Client: What surface of the target does this antibody Fv cover?

Consultant: The target is an acyl carrier protein from Hyphomicrobiales. The Fv lies across its helices and their connecting loops, where a hydrophobic patch borders several charged side chains. Every structure here is modelled, and each verdict on binding is a prediction from those models, with nothing measured.

Client: Here are the sequences, numbered sequentially along each chain.

Target: MSELQAAKAVLSRALFIPEAMIGDDADISAVKPMDSLAFESLVLEIERHLGVEFDVVRLIGVKSVRDLAAVLEKAG

Starting Fv: VH: EVKLVESGGGLVKPGGSLKLSCAASGFTLSSYRMSWVRQTADKRLEWVASIYPRGETDYSGSVKGRFTISRDIARNILYLQMSSLRSEDTAMYYCARSNHRSYYFDYWGQGTLVTVSA VL: DVVVTQTPLSLPVSLGDQASISCRSSQSSEEYFALNPLEWYLQKPGQSPKLLIYKVSNRASGVPDRFSGSGSGTDFTLKISRVEAEDLGVYYCFQVYKDTYTFGGGTKLEIK

Predicted complex (target, then binder):
């Protein structure tokens, strides 16, 4: 699974949106507004994908699906 | 009970070196983001460095290249190796903990004083 | 570089007054994933700093409801509705942006 597909899968599970509706270069805020519960779910889905703890500081500055994929690649 | 105890502070001349320690108890140090934060005499706070659960490190621009944050996981001790010390490094140095799911420091030690003076 | 500016630097009050402390950051905290990582700490005399407010407006455990935080973007405020003696000390705002952690310069709350 490419890190881009992993980013879509993580977002799909955290936001309850089909992967097919998430574009490779989509601005994540355009996919669905983020609230505190969704953010916590996203962090948990990232940790499930990585198999290790993930520090939320690493998400600061992430805007697009491709940005998230880069974060997952670096953490993995 | 979470506890952080800093040690190793003292008087040092400019250009000198000093290694600070922070003994952690009540939690596993490698499960948290650990940081050094310093406070100068005018009460200003400055983040110095952090080490993440997986061992990555970040430094403030003011200390990068001169200071090294590290840890001994087996002993549950955080370190700050300071080199090329300057008078502006004079401060109370705190060890601080953060949950990796939050941005803030939830526990702080009582600090250890470093004085850099000719 | 992120710059975080607090005003005023010193805030003399009488007990029972309302107090207001401003924090301005050169970098917006409203990035999508950051969810307003703007915090406030209080350092009482002879103590280490302690968390007061996280994510702009959420009171930490044990913090009285006379403390409230507000703001968005680059501008934030801490208010104390009725100052008590135990509220005296230095208040700091704090922001994380990317891999940089920045404190404001501090505001000393003191008796007139």
């Amino acid at each position: 699974m490419s890190e881009l597909q992993a980013a879509k899968a993580v977002l799909s599970r955290a936001l309850f949106i089909p992967e097919a509706m998430i574009g490779d270069d989509a601005d994540i805020s355009a996919v669905k507004p983020m609230d505190s519960l969704a953010f916590e779910s996203l962090v948990l889905e990232i940790e499930r994908h990585l198999g290790v703890e993930f520090d939320v500081v690493r998400l600061i500055g992430v805007k697009s699906v491709r940005d998230l994929a880069a974060v997952l690649e670096k953490a993995g | 009970e979470v506890k952080l105890v800093e040690s190793g502070g003292g008087l040092v001349k400019p250009g000198g070196s000093l290694k600070l320690s922070c003994a952690a108890s009540g939690f596993t140090l490698s499960s948290y983001r650990m940081s050094w934060v310093r406070q100068t005499a005018d009460k200003r706070l400055e983040w110095v460095a952090s080490i993440y659960p997986r061992g990555e490190t970040d430094y403030s621009g003011s200390v990068k290249g001169r200071f090294t944050i590290s840890r001994d996981i087996a002993r549950n001790i955080l370190y700050l190796q300071m080199s090329s010390l300057r008078s502006e490094d004079t401060a109370m140095y705190y060890c601080a903990r953060s949950n990796h799911r939050s941005y803030y420091f939830d526990y702080w030690g009582q600090g250890t004083l470093v004085t850099v003076s000719a | 570089d992120v710059v975080v500016t607090q005003t005023p630097l010193s805030l003399p009050v009488s007990l029972g007054d309302q107090a207001s402390i401003s924090c301005r950051s050169s970098q917006s905290s409203e990035e999508y994933f950051a969810l307003n990582p703007l915090e406030w700490y209080l350092q009482k005399p002879g103590q280490s700093p302690k968390l007061l407010i996280y994510k702009v407006s959420n009171r930490a455990s044990g913090v009285p409801d006379r403390f409230s935080g507000s703001g968005s973007g680059t501008d934030f405020t801490l208010k104390i509705s009725r100052v008590e003696a135990e509220d005296l000390g230095v208040y700091y705002c704090f922001q994380v942006y990317k891999d940089t952690y920045t404190f404001g310069g501090g505001t000393k709350l003191e008796i007139k």

For the first step, would you keep heavy-chain Ser31Val or drop it?

Consultant: Either way; predicted binding doesn't shift. Serine and valine both only graze the target's Glu53 from CDR-H1. Heavy-chain Arg101 picks up a salt bridge to the target's Glu40, without evident benefit. The starting Fv remains the working design.

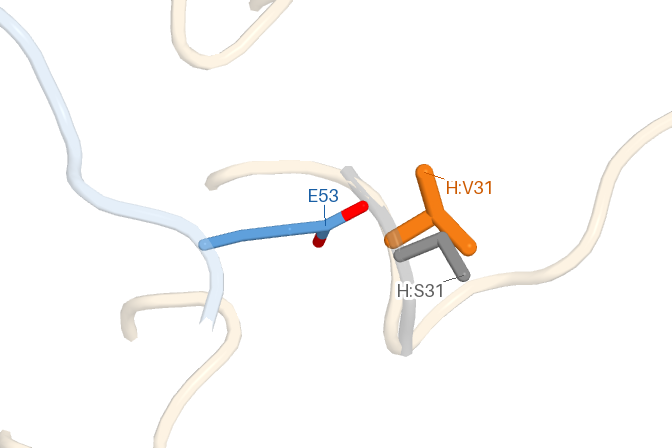
Heavy-chain Ser31Val beside the target's Glu53, with the old side chain gray, the new one orange and target residues blue. The close-ups each come from a single predicted structure, whose polar contacts are dashed; some don't hold up in repeat predictions, and the text doesn't count them.

Client: Does light-chain Phe33Leu improve recognition of the target?

Consultant: Yes, predicted recognition improves, and it joins the working design. This CDR-L1 phenylalanine sits among the target's Ile28, Met34, Phe39, Leu42, Leu59 and Val62. Leucine keeps those contacts except Phe39 and adds a backbone-to-backbone hydrogen bond with Val62. A smaller, more flexible hydrophobic group may let the loop settle closer.

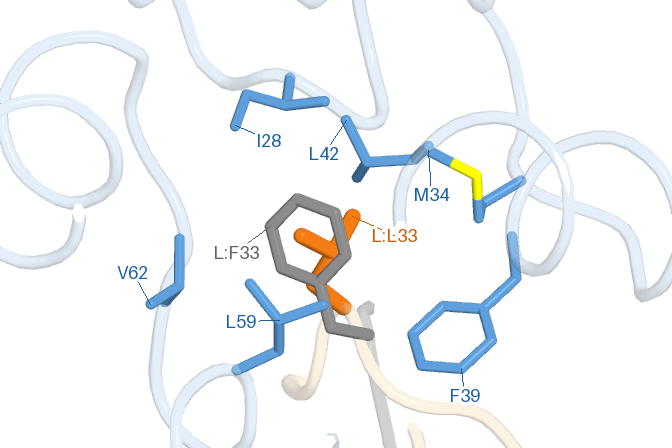
Light-chain Phe33Leu among the target's Ile28, Met34, Phe39, Leu42, Leu59 and Val62.

Client: Does light-chain Val96Ile reduce affinity?

Consultant: No, predicted affinity increases, so it is carried forward. Both residues lie against the target's Val57 and Ile60 from CDR-L3, and isoleucine's extra carbon plausibly fills that nonpolar space better. Heavy-chain Tyr52 also gains contact with Val57.

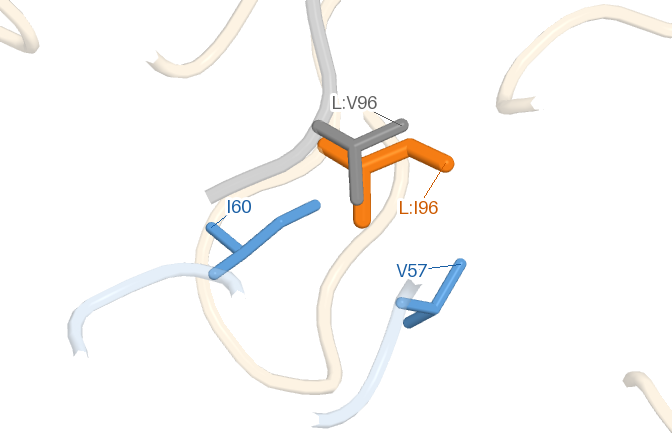
Light-chain Val96Ile against the target's Val57 and Ile60.

Client: Is the binder improved by light-chain Tyr32Phe?

Consultant: It appears not; the prediction is about level, so tyrosine stays. In the working design it rests against the target's Gly61 and Lys63, whereas phenylalanine turns to Ile28, Ser29 and Met34. Light-chain Glu31 takes over at Gly61, hydrogen-bonding to its backbone, and light-chain Leu33 meets the target's Leu59. CDR-L1 seems to trade one arrangement for a comparable one.

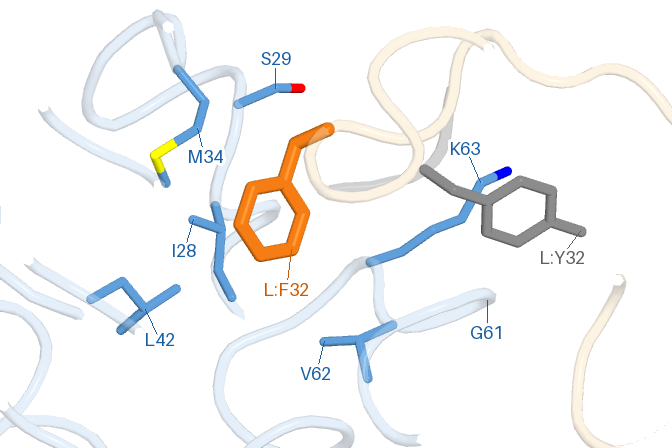
Light-chain Tyr32Phe with the target's Ile28, Ser29, Met34, Gly61 and Lys63.

Client: Would you keep or drop light-chain Asp99Glu?

Consultant: Either would do; computed binding holds steady, and aspartate is retained. It only brushes the target's Arg58 here, while the longer glutamate forms a salt bridge. Heavy-chain Glu56 and Asp58 already pair with that arginine, so more negative charge may add little.

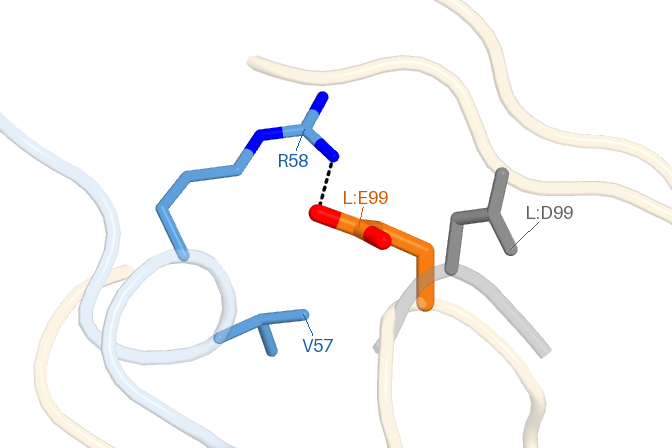
Light-chain Asp99Glu near the target's Val57 and Arg58.

Client: Does heavy-chain Arg33His give better recognition?

Consultant: No, predicted recognition is far worse, and arginine stays. From CDR-H1 it forms a salt bridge with the target's Asp55 and lies against both that residue and Val57. Histidine, shorter and mostly uncharged, hardly reaches either. Losing the charge pair and the close fit probably outweighs a contact regained between light-chain Leu33 and the target's Phe39.

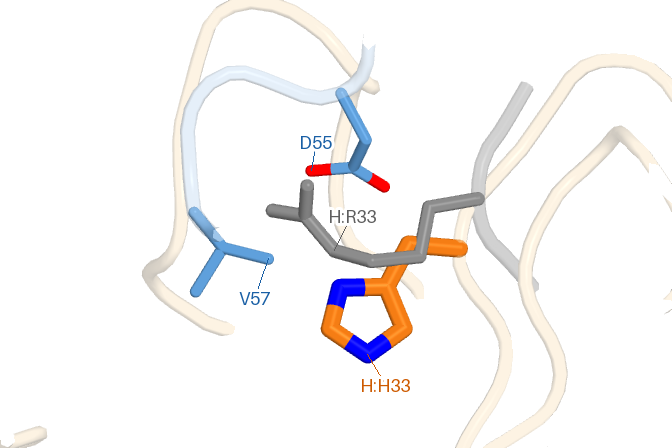
Heavy-chain Arg33His beside the target's Asp55 and Val57.

Client: Does heavy-chain Tyr103Leu lower affinity?

Consultant: No, modelled affinity rises, and leucine enters the working design. Like tyrosine, it meets the target's Val56, Val57 and Ile60 from CDR-H3. Meanwhile heavy-chain Arg101 gains contact with the target's Val43, and light-chain Leu33 with Phe39 and Leu59. A compact aliphatic side chain may suit this aliphatic surface and let neighboring loops close in.

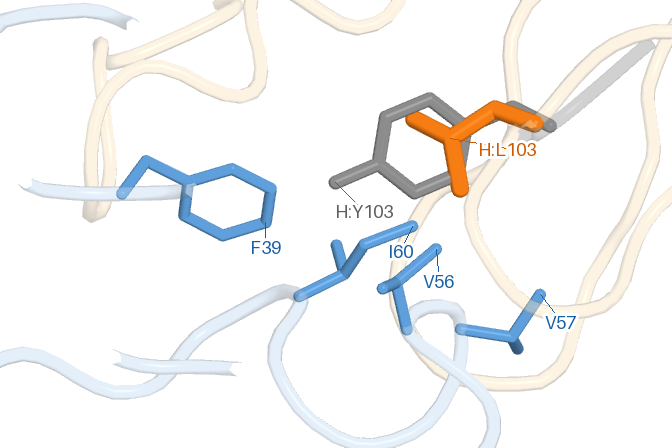
Heavy-chain Tyr103Leu with the target's Phe39, Val56, Val57 and Ile60.

Client: Is heavy-chain His100Met an improvement?

Consultant: It appears not; predicted binding worsens, so histidine remains. Both CDR-H3 residues contact the target's Glu53 and Asp55 and make a backbone hydrogen bond with Val56. Methionine adds contact with Phe54 but cannot supply histidine's hydrogen bond to Glu47. These acidic surroundings seem to favor a polar donor.

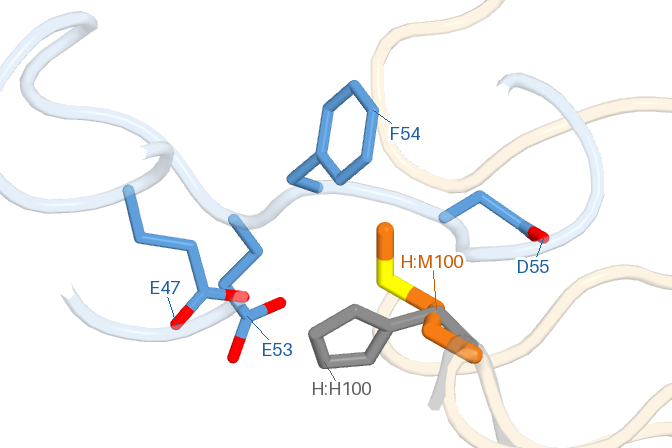
Heavy-chain His100Met among the target's Glu47, Glu53, Phe54 and Asp55.

Client: And light-chain Tyr101Glu, keep or drop?

Consultant: Drop it; predicted binding suffers badly. This CDR-L3 tyrosine only skims the target's Val57, and glutamate makes no lasting contact, although light-chain Ala34 and Pro37 newly meet the target's Phe39 and Ile60, respectively. The contacts don't explain so large a loss. Perhaps the ring supports the surrounding loops, or a charge is unwelcome beside the hydrophobic patch.

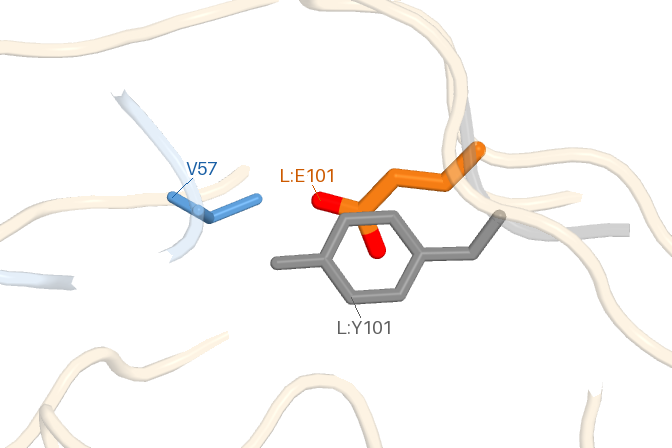
Light-chain Tyr101Glu near the target's Val57.

Client: Does light-chain Tyr97Arg enhance recognition?

Consultant: No; predicted recognition is unaffected, and we stay with tyrosine. By now it makes only glancing contact with the target's Ile60, and arginine finds no stable partner, so there seems little to lose or gain.

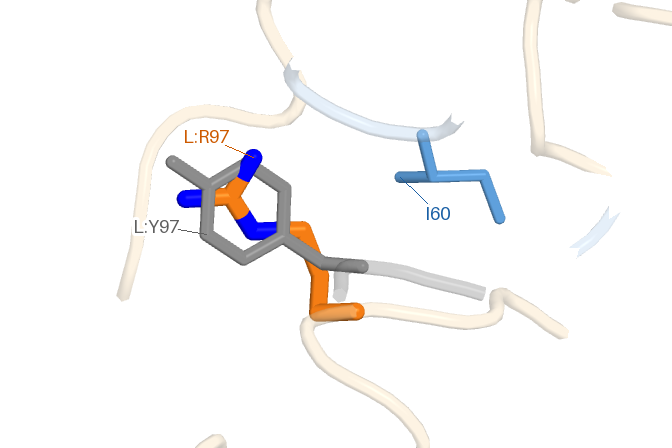
Light-chain Tyr97Arg near the target's Ile60.

Client: Does heavy-chain Ser102His weaken binding?

Consultant: Yes, computed affinity decreases, so it is set aside. Serine and histidine both sit at the fringe of the target's Val56, and the contacts leave the decline unexplained. The ring might fit awkwardly within CDR-H3.

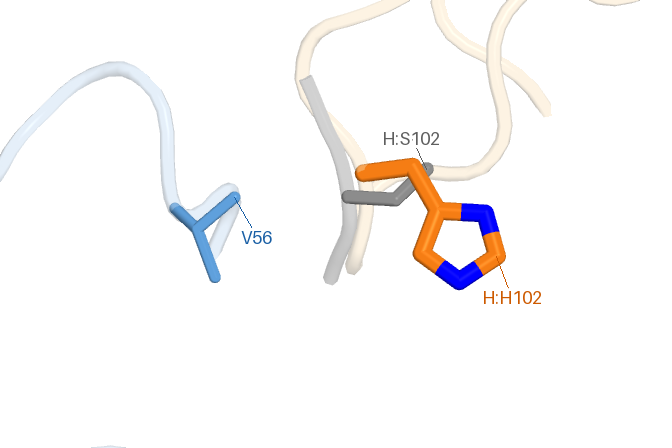
Heavy-chain Ser102His near the target's Val56.

Client: Is the binder better with light-chain Tyr32Leu?

Consultant: Apparently not; the prediction hardly moves, and the working design is unchanged. Leucine keeps tyrosine's contact with the target's Lys63 and exchanges Gly61 for Ser29. Together with the phenylalanine result, this suggests that neither the hydroxyl nor the ring is essential.

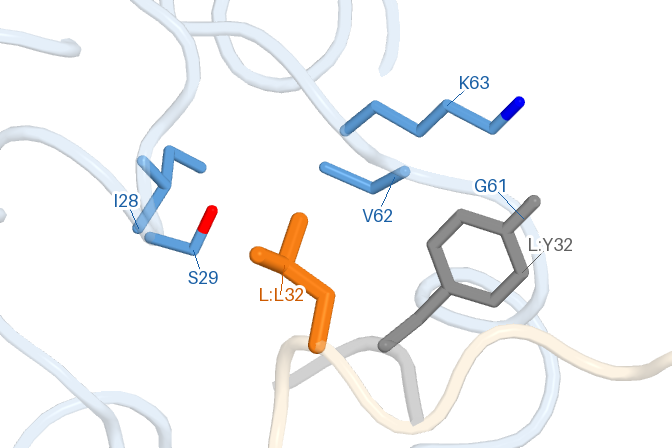
Light-chain Tyr32Leu with the target's Ser29, Gly61 and Lys63.

Client: Would you keep heavy-chain Tyr52Pro or drop it?

Consultant: Drop it; binding is predicted to be far worse. This CDR-H2 tyrosine spans the target's Asp55, Val57 and Arg58, while proline reaches only Asp55. Heavy-chain His100 also loses its hydrogen bond to the target's Glu47, and a new backbone hydrogen bond between heavy-chain Glu56 and the target's Arg58 doesn't compensate. Proline removes a broad contact surface and may also distort the loop.

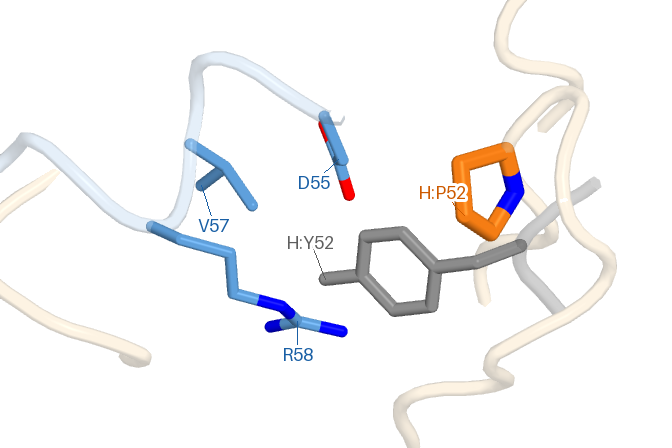
Heavy-chain Tyr52Pro beside the target's Asp55, Val57 and Arg58.

Client: Does heavy-chain Ser102Gln improve recognition?

Consultant: No; modelled recognition is about the same, so serine stays. Glutamine likewise just grazes the target's Val56. Since this larger, flexible side chain is tolerated, size alone is unlikely to explain the histidine result.

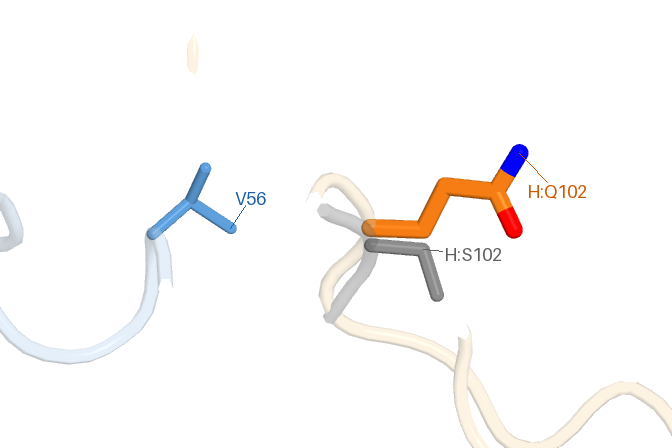
Heavy-chain Ser102Gln near the target's Val56.

Client: Does light-chain Lys98Tyr reduce affinity?

Consultant: No, predicted affinity seems steady, and the replacement isn't adopted. Lysine lightly touches the target's Val57 and Ile60 from CDR-L3, whereas tyrosine settles against Gly61. That contact at the patch's edge apparently adds little.

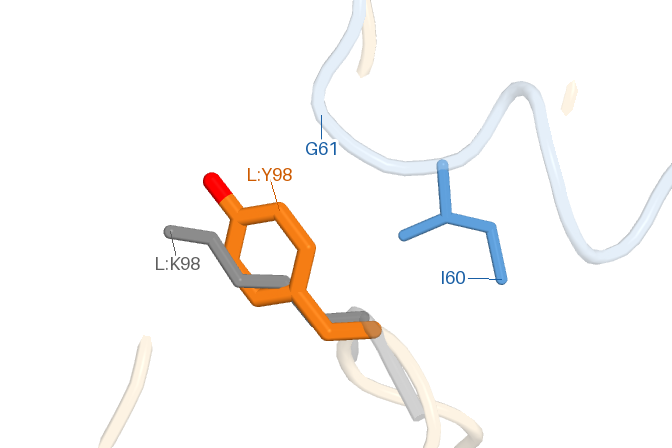
Light-chain Lys98Tyr near the target's Ile60 and Gly61.

Client: Which design is best overall?

Consultant: The one with light-chain Phe33Leu + light-chain Val96Ile + heavy-chain Tyr103Leu. It is predicted to bind far better than the starting Fv, with moderate confidence in the modelled interface.

Final Fv: VH: EVKLVESGGGLVKPGGSLKLSCAASGFTLSSYRMSWVRQTADKRLEWVASIYPRGETDYSGSVKGRFTISRDIARNILYLQMSSLRSEDTAMYYCARSNHRSLYFDYWGQGTLVTVSA VL: DVVVTQTPLSLPVSLGDQASISCRSSQSSEEYLALNPLEWYLQKPGQSPKLLIYKVSNRASGVPDRFSGSGSGTDFTLKISRVEAEDLGVYYCFQIYKDTYTFGGGTKLEIK

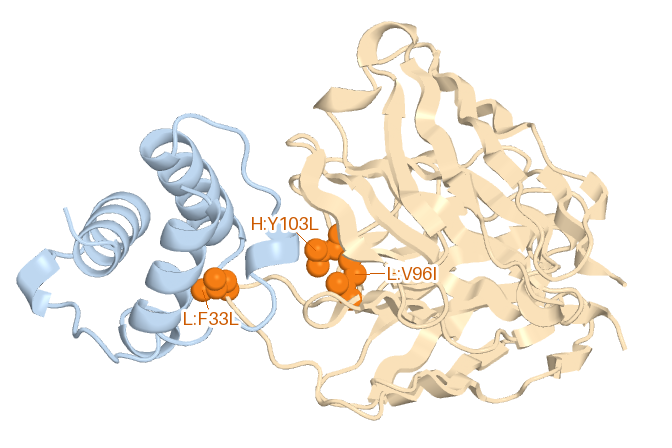
The whole final complex, with the target pale blue, the binder pale orange and side chains that differ from the start as orange spheres.

Client: So what does this target want from a binder?

Consultant: The predictions favor aliphatic side chains on its hydrophobic patch. That means leucine at light-chain 33 for the target's Ile28, Phe39, Leu59 and Val62, with isoleucine at light-chain 96 and leucine at heavy-chain 103 around the target's Val57 and Ile60.

On the charged side, they favor heavy-chain Arg33 pairing with the target's Asp55, heavy-chain His100 hydrogen-bonding to Glu47, and the broad ring of heavy-chain Tyr52 across Asp55, Val57 and Arg58. Heavy-chain Arg101 also pairs with the target's Glu47, and heavy-chain Glu56 and Asp58 with its Arg58, though those residues are never varied. In the final model, light-chain Asp99 reaches Arg58 too.

Heavy-chain 31 and light-chain 32, 97, 98 and 99 tolerate the replacements tried without predicted gain. The models argue against giving up the polar partners of the target's Asp55 and Glu47, and against proline at heavy-chain 52, histidine at heavy-chain 102 or glutamate at light-chain 101, where even a tyrosine with little target contact appears to matter.